Nanobody substitutions against a heavy-metal-associated domain

A methionine projected from a β-strand of the target, a heavy-metal-associated domain-containing protein from Bacilli, offering a flexible, nonpolar side chain to a nanobody binder. Every structure and every effect on binding described here was predicted by computation, and none was measured.

Target sequence: MKTYRMTVRGMTCTGCEQHVARALGAIGAKLMDVSFQRGEAVFALPEDTDVDMARQAVQNAHYEPGDIFRLFLG

Starting nanobody sequence: ELQLVESGGGLVQAGGSLTVSCAASGRTSSILIMGWSRQAPGKERELVAVISSNGNIAYADTVKGRFTISRDNAKNTLYLQMNSLKPEDTAMYYCAAANPDRPSVVYWGQGTQVTVSG

The predicted pose of the binder on its target:
Amino acid sequence: MKTYRMTVRGMTCTGCEQHVARALGAIGAKLMDVSFQRGEAVFALPEDTDVDMARQAVQNAHYEPGDIFRLFLG
Amino acid sequence: ELQLVESGGGLVQAGGSLTVSCAASGRTSSILIMGWSRQAPGKERELVAVISSNGNIAYADTVKGRFTISRDNAKNTLYLQMNSLKPEDTAMYYCAAANPDRPSVVYWGQGTQVTVSG
Repeated sequence: MKTYRMTVRGMTCTGCEQHVARALGAIGAKLMDVSFQRGEAVFALPEDTDVDMARQAVQNAHYEPGDIFRLFLG
Repeated sequence: ELQLVESGGGLVQAGGSLTVSCAASGRTSSILIMGWSRQAPGKERELVAVISSNGNIAYADTVKGRFTISRDNAKNTLYLQMNSLKPEDTAMYYCAAANPDRPSVVYWGQGTQVTVSG
């Protein structure tokens, strides 16, 4: 599995966090943290899942994805 | 500076159990995520378990159901309880952590060796 931090603009409350978490969960992500205050989501993906699917999932939920950083925890 | 020190590695027979620990010190108040990775001889390092500051957990499929990650916030200590150990679990086990301030920076321990015989 691989862990990522993705910038997510347009979240203004905990309800928005839940929408983003559900959208990422639908592509197989395990949510580690979602913060509207930091404007980001931290999640783990299966090895064979393209991280661009996470970008598309957030766009489809009507939020604006930004930079994605891989966290090299392993 | 955040410092991580692993301990508890050793030799164990297949089917056995072992718990490894990671003591965190220094700037421990801003840890976003911690995890355990392992590197077997001749293989790339792989992430086996991760836990966020919110308590969310993810496991690699190869260890799911056998390993348990946990954290003691009062002691700033991360644990990996490994059950039903197999020879393929033989590896150097590393503790890792990231904070929210540095988008791609990860802190590493020096590792503790786990050897599963049989």

Residues are numbered sequentially along each chain, without an antibody numbering scheme. In the starting model that methionine, target M32, lay against binder I33 of CDR1 and V50, S52 and N56 of CDR2. Target R5 hydrogen-bonded to the CDR3 backbone, while target L73, near the C terminus, rested on framework and CDR3 residues. Each round made one or more substitutions in the running best.

In round 1, with I51→M + N56→V + A58→Y, the binder was predicted to bind the target far less readily. Binder N56 had hydrogen-bonded to the backbone of target M32, A58 had lain against target M1 and K30, and I51 had only grazed M32. The variant could not be placed reliably. Valine cannot form a side-chain hydrogen bond and tyrosine needs much more room than alanine, so either might have contributed.

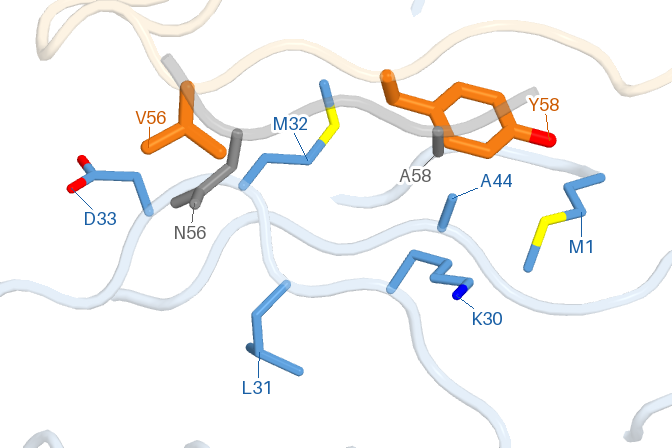
Binder A58→Y and N56→V near target M1, K30 and M32, with old side chains gray, new ones orange and target residues blue. The close-ups each come from a single predicted structure, whose polar contacts are dashed; some don't hold up in repeat predictions, and the text doesn't count them.

The round 2 variant, I51→L + S52→R + P100→S, was modelled as a much weaker binder. No dependable complex emerged. Binder S52 had touched target M32 and hydrogen-bonded to its backbone, a close approach that a long arginine might not allow. That effect could not be separated from those of replacing I51 or P100, whose backbone had bonded to target R5.

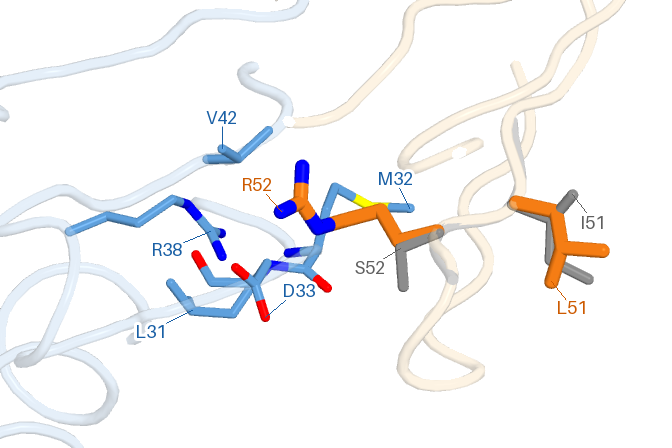
Binder S52→R and I51→L, laid onto the earlier pose, near target M32, D33 and V42.

In round 3, A58→I + P100→E + P103→Q was predicted to be about neutral relative to the running best. Binder E100 formed a salt bridge with target R38, I58 reached target M32 in place of M1, and Q103 stayed against target F69. Elsewhere, binder L47, A96 and V106 lost contact with target M1, L73 and F72, respectively. Gains and losses may have cancelled, and the starting design was retained.

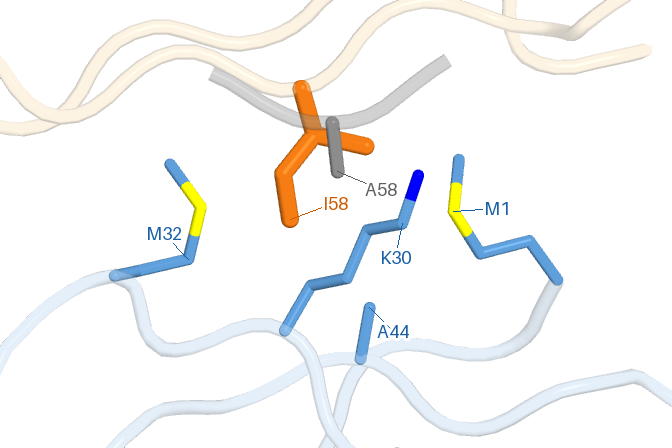
Binder A58→I near target M1, K30 and M32.

In round 4, P100→I was expected to raise affinity for the target. The backbone at this CDR3 position kept its hydrogen bond to target R5, the isoleucine settled against target R38, and binder L32 gained contact with target V42. Arginine has a hydrocarbon stem beneath its charged tip, which plausibly suited a nonpolar neighbour; removing proline may also have relaxed the loop. This variant became the running best.

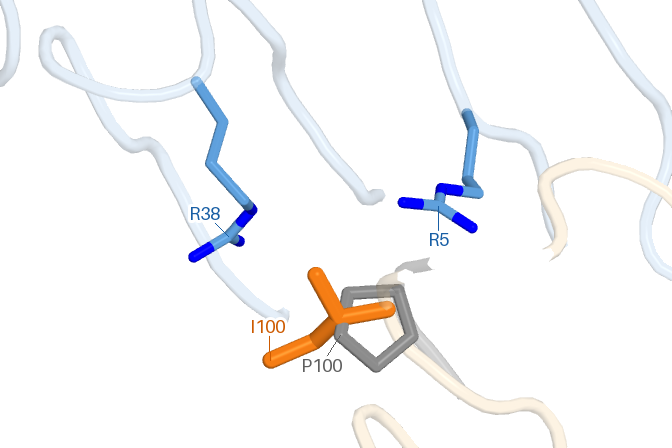
Binder P100→I near target R5 and R38.

With I100→N + V106→P in round 5, the binder was predicted to bind more readily. Binder N100 kept the backbone bond to target R5 but left R38. Binder V106 had lain against target L71, F72 and L73, whereas P106 only brushed F72. These local losses did not explain the gain, though a shift of a backbone bond with R5 from binder N99 to D101 suggested a reseated loop, and binder V50 now reached target M1 and T3. Both substitutions were carried forward.

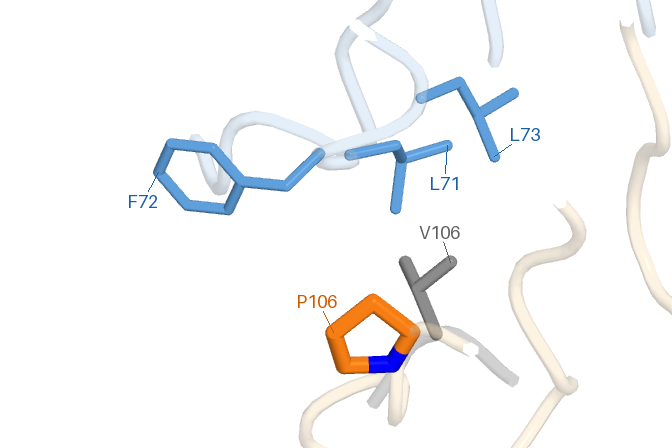
Binder V106→P near target L71, F72 and L73.

The S52→P + R102→S variant of round 6, modelled with the target, appeared to be a far weaker binder. It had no trustworthy binding orientation. Proline removed the serine hydroxyl beside the backbone of target M32. Binder R102, although close to the like charge of target R5, had formed a salt bridge with target E40 and bonded to the backbone of R38. Either loss could have mattered.

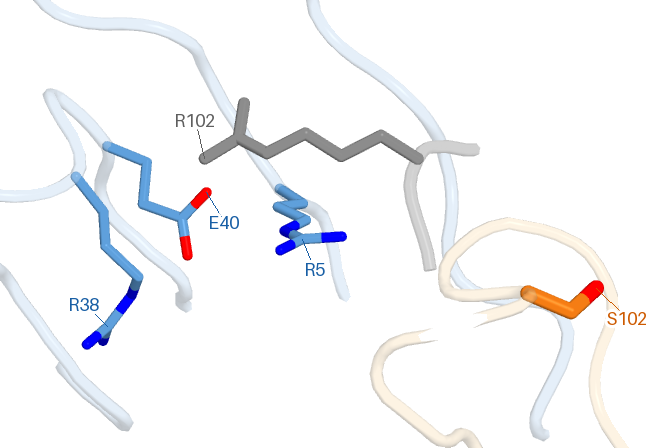
Binder R102→S, laid onto the earlier pose, near target R5, R38 and E40.

In round 7, A98→N was computed to be roughly neutral for binding. The alanine had scarcely reached the target, whereas the asparagine met target L71 and hydrogen-bonded to the backbone of F72. Binder I33 and L47 switched from target L73 to F72, and binder S37 lost its bond to the L73 backbone. The target's tail seemed to have an alternative, comparable fit. The substitution was not kept.

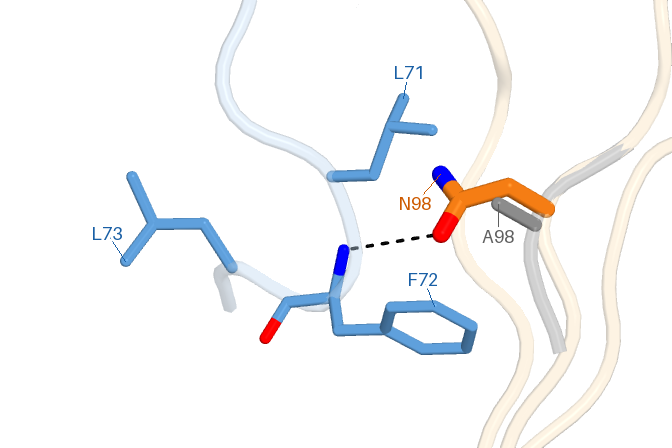
Binder A98→N near target L71, F72 and L73.

In round 8, S104→G was expected to lower affinity sharply. Binder S104 had hydrogen-bonded to target R5, while glycine merely skimmed target R70. Binder L32 and D101 also lost their contacts with R5, suggesting that in this version of CDR3 the serine helped hold the arginine in place.

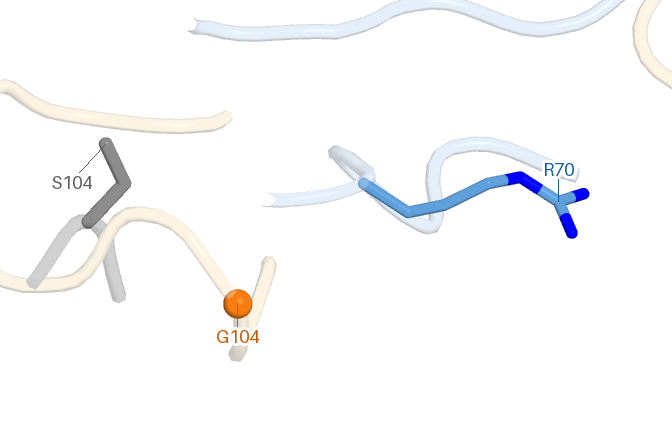
Binder S104→G near target R70, with the old binder laid onto the new pose.

Carrying L32→I + I33→M + N100→W in round 9, the binder was predicted to bind much less readily. Binder M33 spread across target T3, M32, V42, L71 and F72, and W100 leaned on target R38. However, I32 largely withdrew from target R5 and V42, and the bonds from binder D101 to R5 and from R102 to R38 disappeared. Added bulk apparently did not make up for the disturbance around R5.

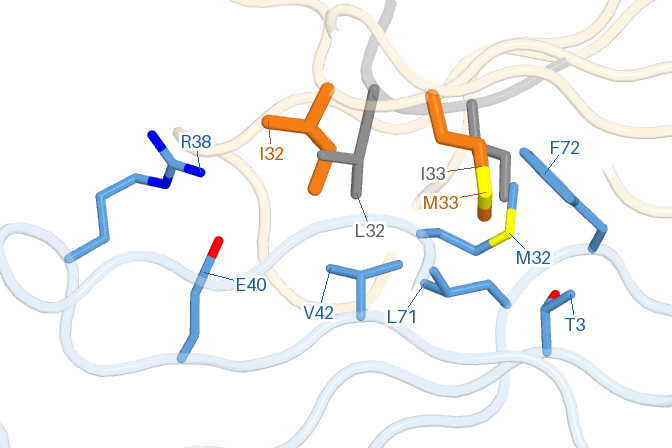
Binder I33→M and L32→I near target T3, M32, V42 and F72.

The round 10 variant, A98→Q + N100→P, was modelled as a much poorer binder. Binder Q98 gained contact with target L71, but positions 100 and 101 lost their backbone bonds to target R5, and L32 parted from it too. Proline at 100 had supported such a bond in the starting design, so any difficulty with it probably depended on the surrounding loop.

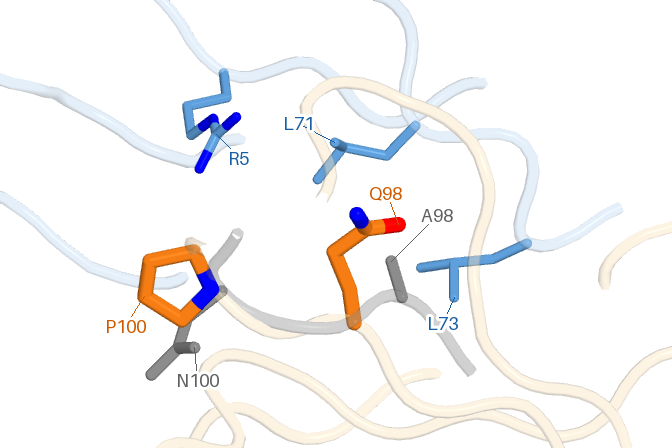
Binder A98→Q and N100→P near target R5, L71 and L73.

In round 11, S52→Y + N99→D was predicted to be strongly detrimental relative to the running best. Binder Y52 covered target M32, D33 and V42 but lacked serine's bond to the M32 backbone, and binder I33 lost contact with M32. The ring may have been too large for this spot. D99 made no lasting contact where N99 had grazed target R5, and its share of the effect was unresolved.

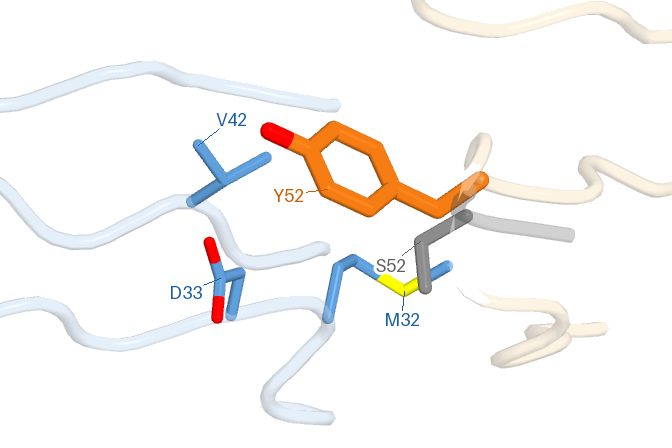
Binder S52→Y near target M32, D33 and V42.

In round 12, S52→R + S104→Y was expected to reduce affinity greatly. The binder serines had hydrogen-bonded to the backbone of target M32 and to target R5, respectively, and both gave way to large side chains. Crowding was plausible, but without a reliable model of the complex the new contacts were unknown.

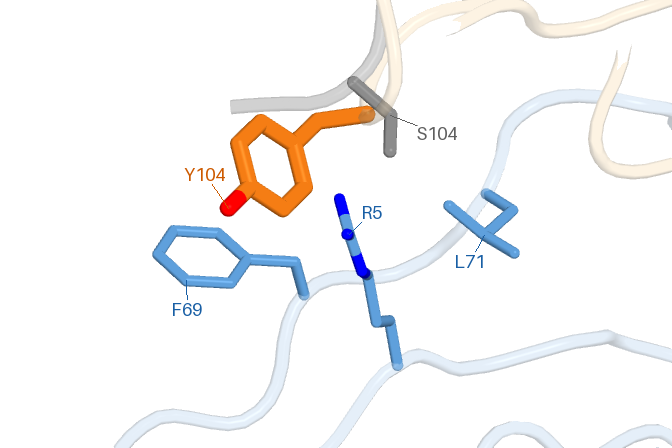
Binder S104→Y, laid onto the earlier pose, near target R5, F69 and L71.

With N56→D + I57→V + S104→D in round 13, the binder was predicted to engage the target far less readily. Binder D56 still touched target M32 but no longer bonded to its backbone, consistent with aspartate lacking asparagine's hydrogen-bond donor. Binder N54 also lost its bond to target D33. D104 did not take over serine's bond to target R5, despite their opposite charges, and position 57 remained peripheral.

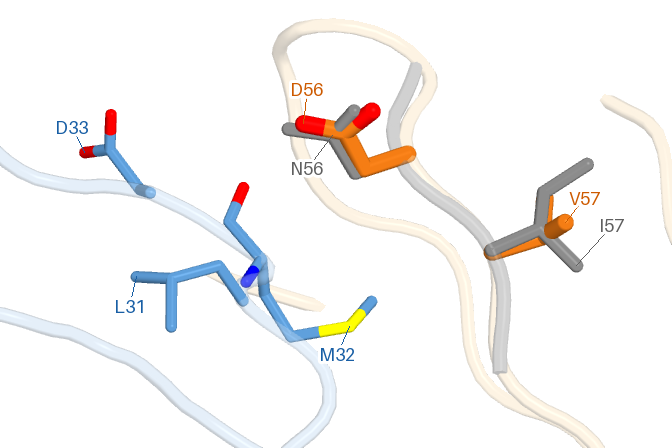
Binder N56→D and I57→V near target L31, M32 and D33.

The N100→W + S104→V variant of round 14, modelled in the complex, was seemingly a weaker binder. Binder W100 kept its backbone bond to target R5 and added contact with R38, while V104 traded serine's bond to R5 for contact with target F69. Binder L32 and D101 again let go of R5, which may have outweighed the new nonpolar contacts.

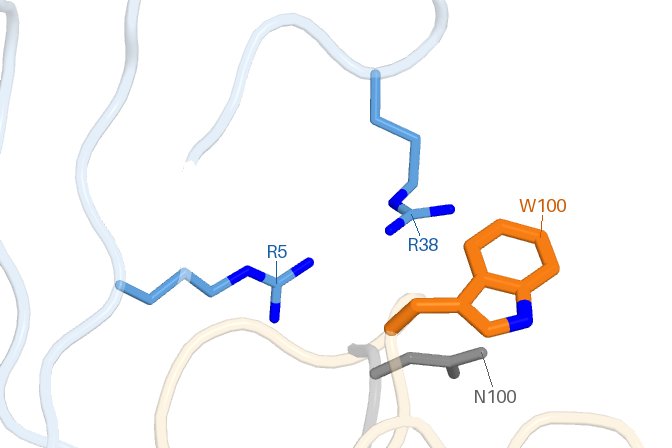
Binder N100→W near target R5 and R38.

In round 15, I33→E + S52→I + R102→E was computed to be highly detrimental to binding. No credible arrangement of the complex was found, but the old contacts suggested reasons. Binder E33 put a charge where isoleucine had met the nonpolar target M32 and L73, I52 lacked a hydroxyl for the M32 backbone, and E102 reversed the charge that had paired with target E40.

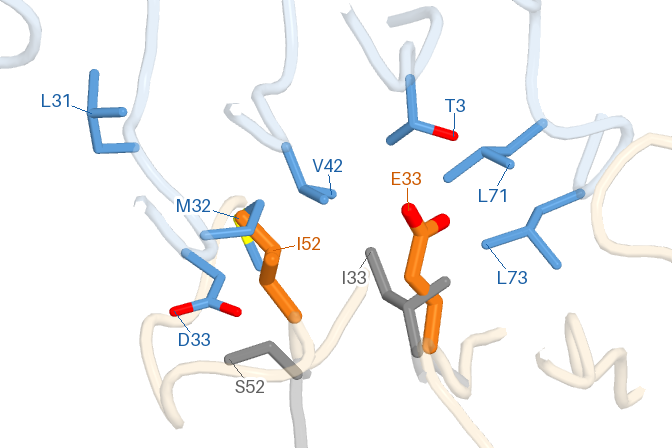
Binder I33→E and S52→I, laid onto the earlier pose, near target M32, D33 and L73.

In round 16, N100→I + S104→G + P106→D was expected to raise affinity. Binder D106 lay against target F72 and hydrogen-bonded to its backbone, where proline had hardly made contact. I100 kept the backbone bond to target R5, while G104 gave up serine's bond. Target F72 replaced L73 against binder I33 and L47, although a similar switch had brought no gain in round 7. Glycine had been costly alone, so its effect apparently depended on its neighbours, perhaps because its flexibility now helped D106 reach the tail. No single substitution could be credited, and all three entered the running best.

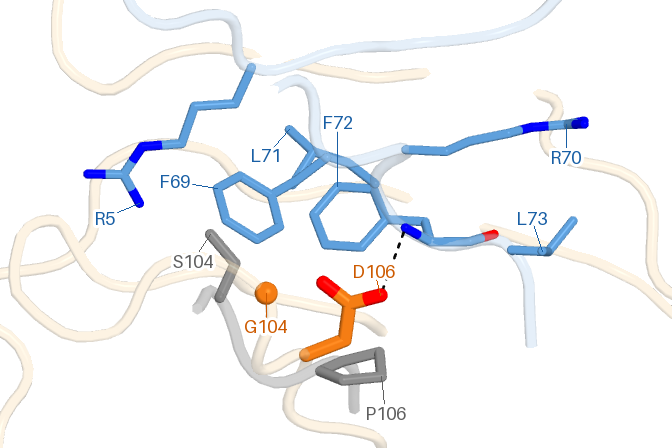
Binder P106→D and S104→G near target R5, F69, F72 and L73.

With V105→I in round 17, the binder was predicted to bind about as before. Neither side chain made a persistent contact with the target, so the extra carbon presumably had little to act on. Valine was retained.

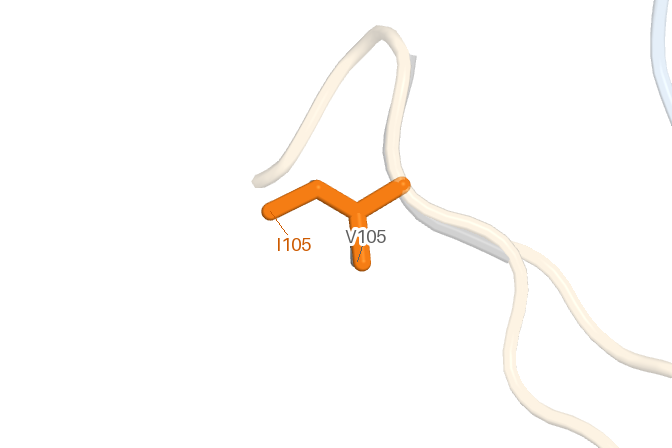
Binder V105→I, with no target residue close enough to be drawn.

The round 18 variant, S52→V, was modelled as a weaker binder. Valine touched target M32 and D33 but lost the bond to the M32 backbone. Although binder I57 gained a backbone bond to target K30, I33 separated from M32 and L32 from target V42. This isolated substitution supported the inference that position 52 favored a small side chain able to hydrogen-bond.

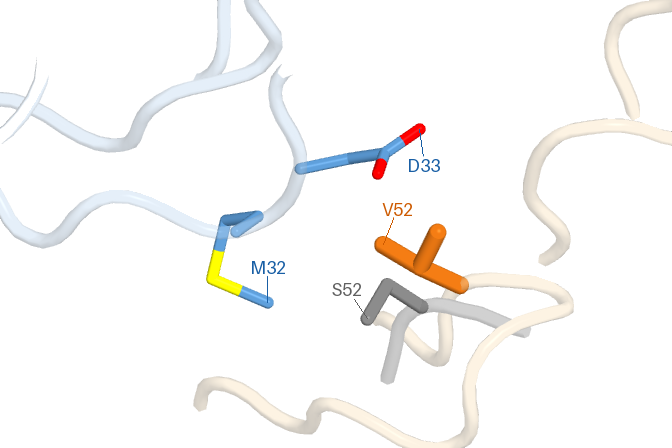
Binder S52→V near target M32 and D33.

In round 19, I51→V was predicted to be essentially neutral relative to the running best. Both side chains only grazed target M32, so shortening this one probably cost the interface little. The substitution was not adopted.

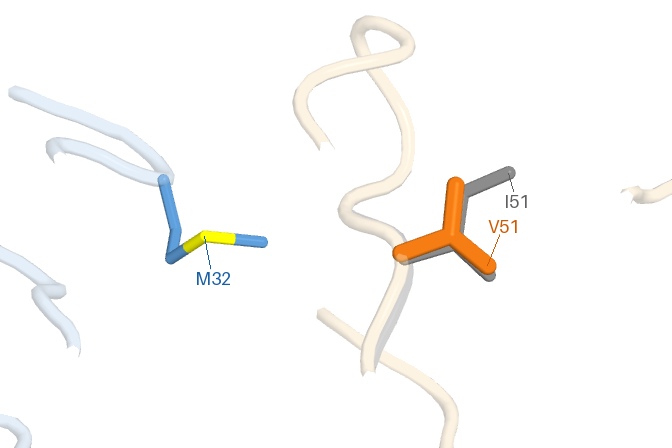
Binder I51→V near target M32.

The best design overall came from round 16. It differed from the start by P100→I + S104→G + V106→D, all in CDR3, and was predicted to bind far better, with a confidently modelled interface.

Final nanobody sequence: ELQLVESGGGLVQAGGSLTVSCAASGRTSSILIMGWSRQAPGKERELVAVISSNGNIAYADTVKGRFTISRDNAKNTLYLQMNSLKPEDTAMYYCAAANIDRPGVDYWGQGTQVTVSG

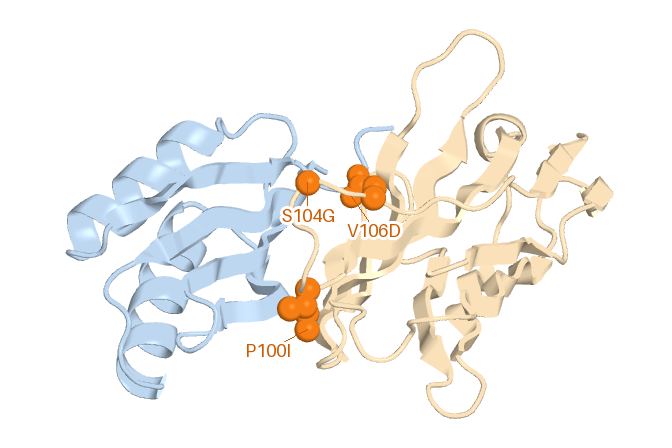
The whole final complex, with the target pale blue, the binder pale orange and the side chains that differ from the start as orange spheres.

Around target M32, the predictions favored nonpolar binder residues at I33 and V50, with compact polar ones beside them: S52 and N56 bonding to the M32 backbone, and N54 to target D33. Every variant that replaced S52 fared worse, although only valine was tested alone. At target R5, they favored binder L32 alongside the arginine and a CDR3 backbone positioned to hydrogen-bond to it, with isoleucine or asparagine at 100. At the target's tail, the best model surrounded F72 with the nonpolar binder residues I33, L47, V50, A96, A98 and W108, while D106 bonded to its backbone.

The predictions argued against larger side chains at binder position 52 and, less certainly because other substitutions accompanied them, against acidic residues at 33, 56 and 102. Glycine at 104 was favored only together with I100 and D106, whereas conservative changes at 51 and 105 mattered little. Extra bulk was generally disfavored when it came at the expense of the hydrogen bonds to target R5 or the M32 backbone.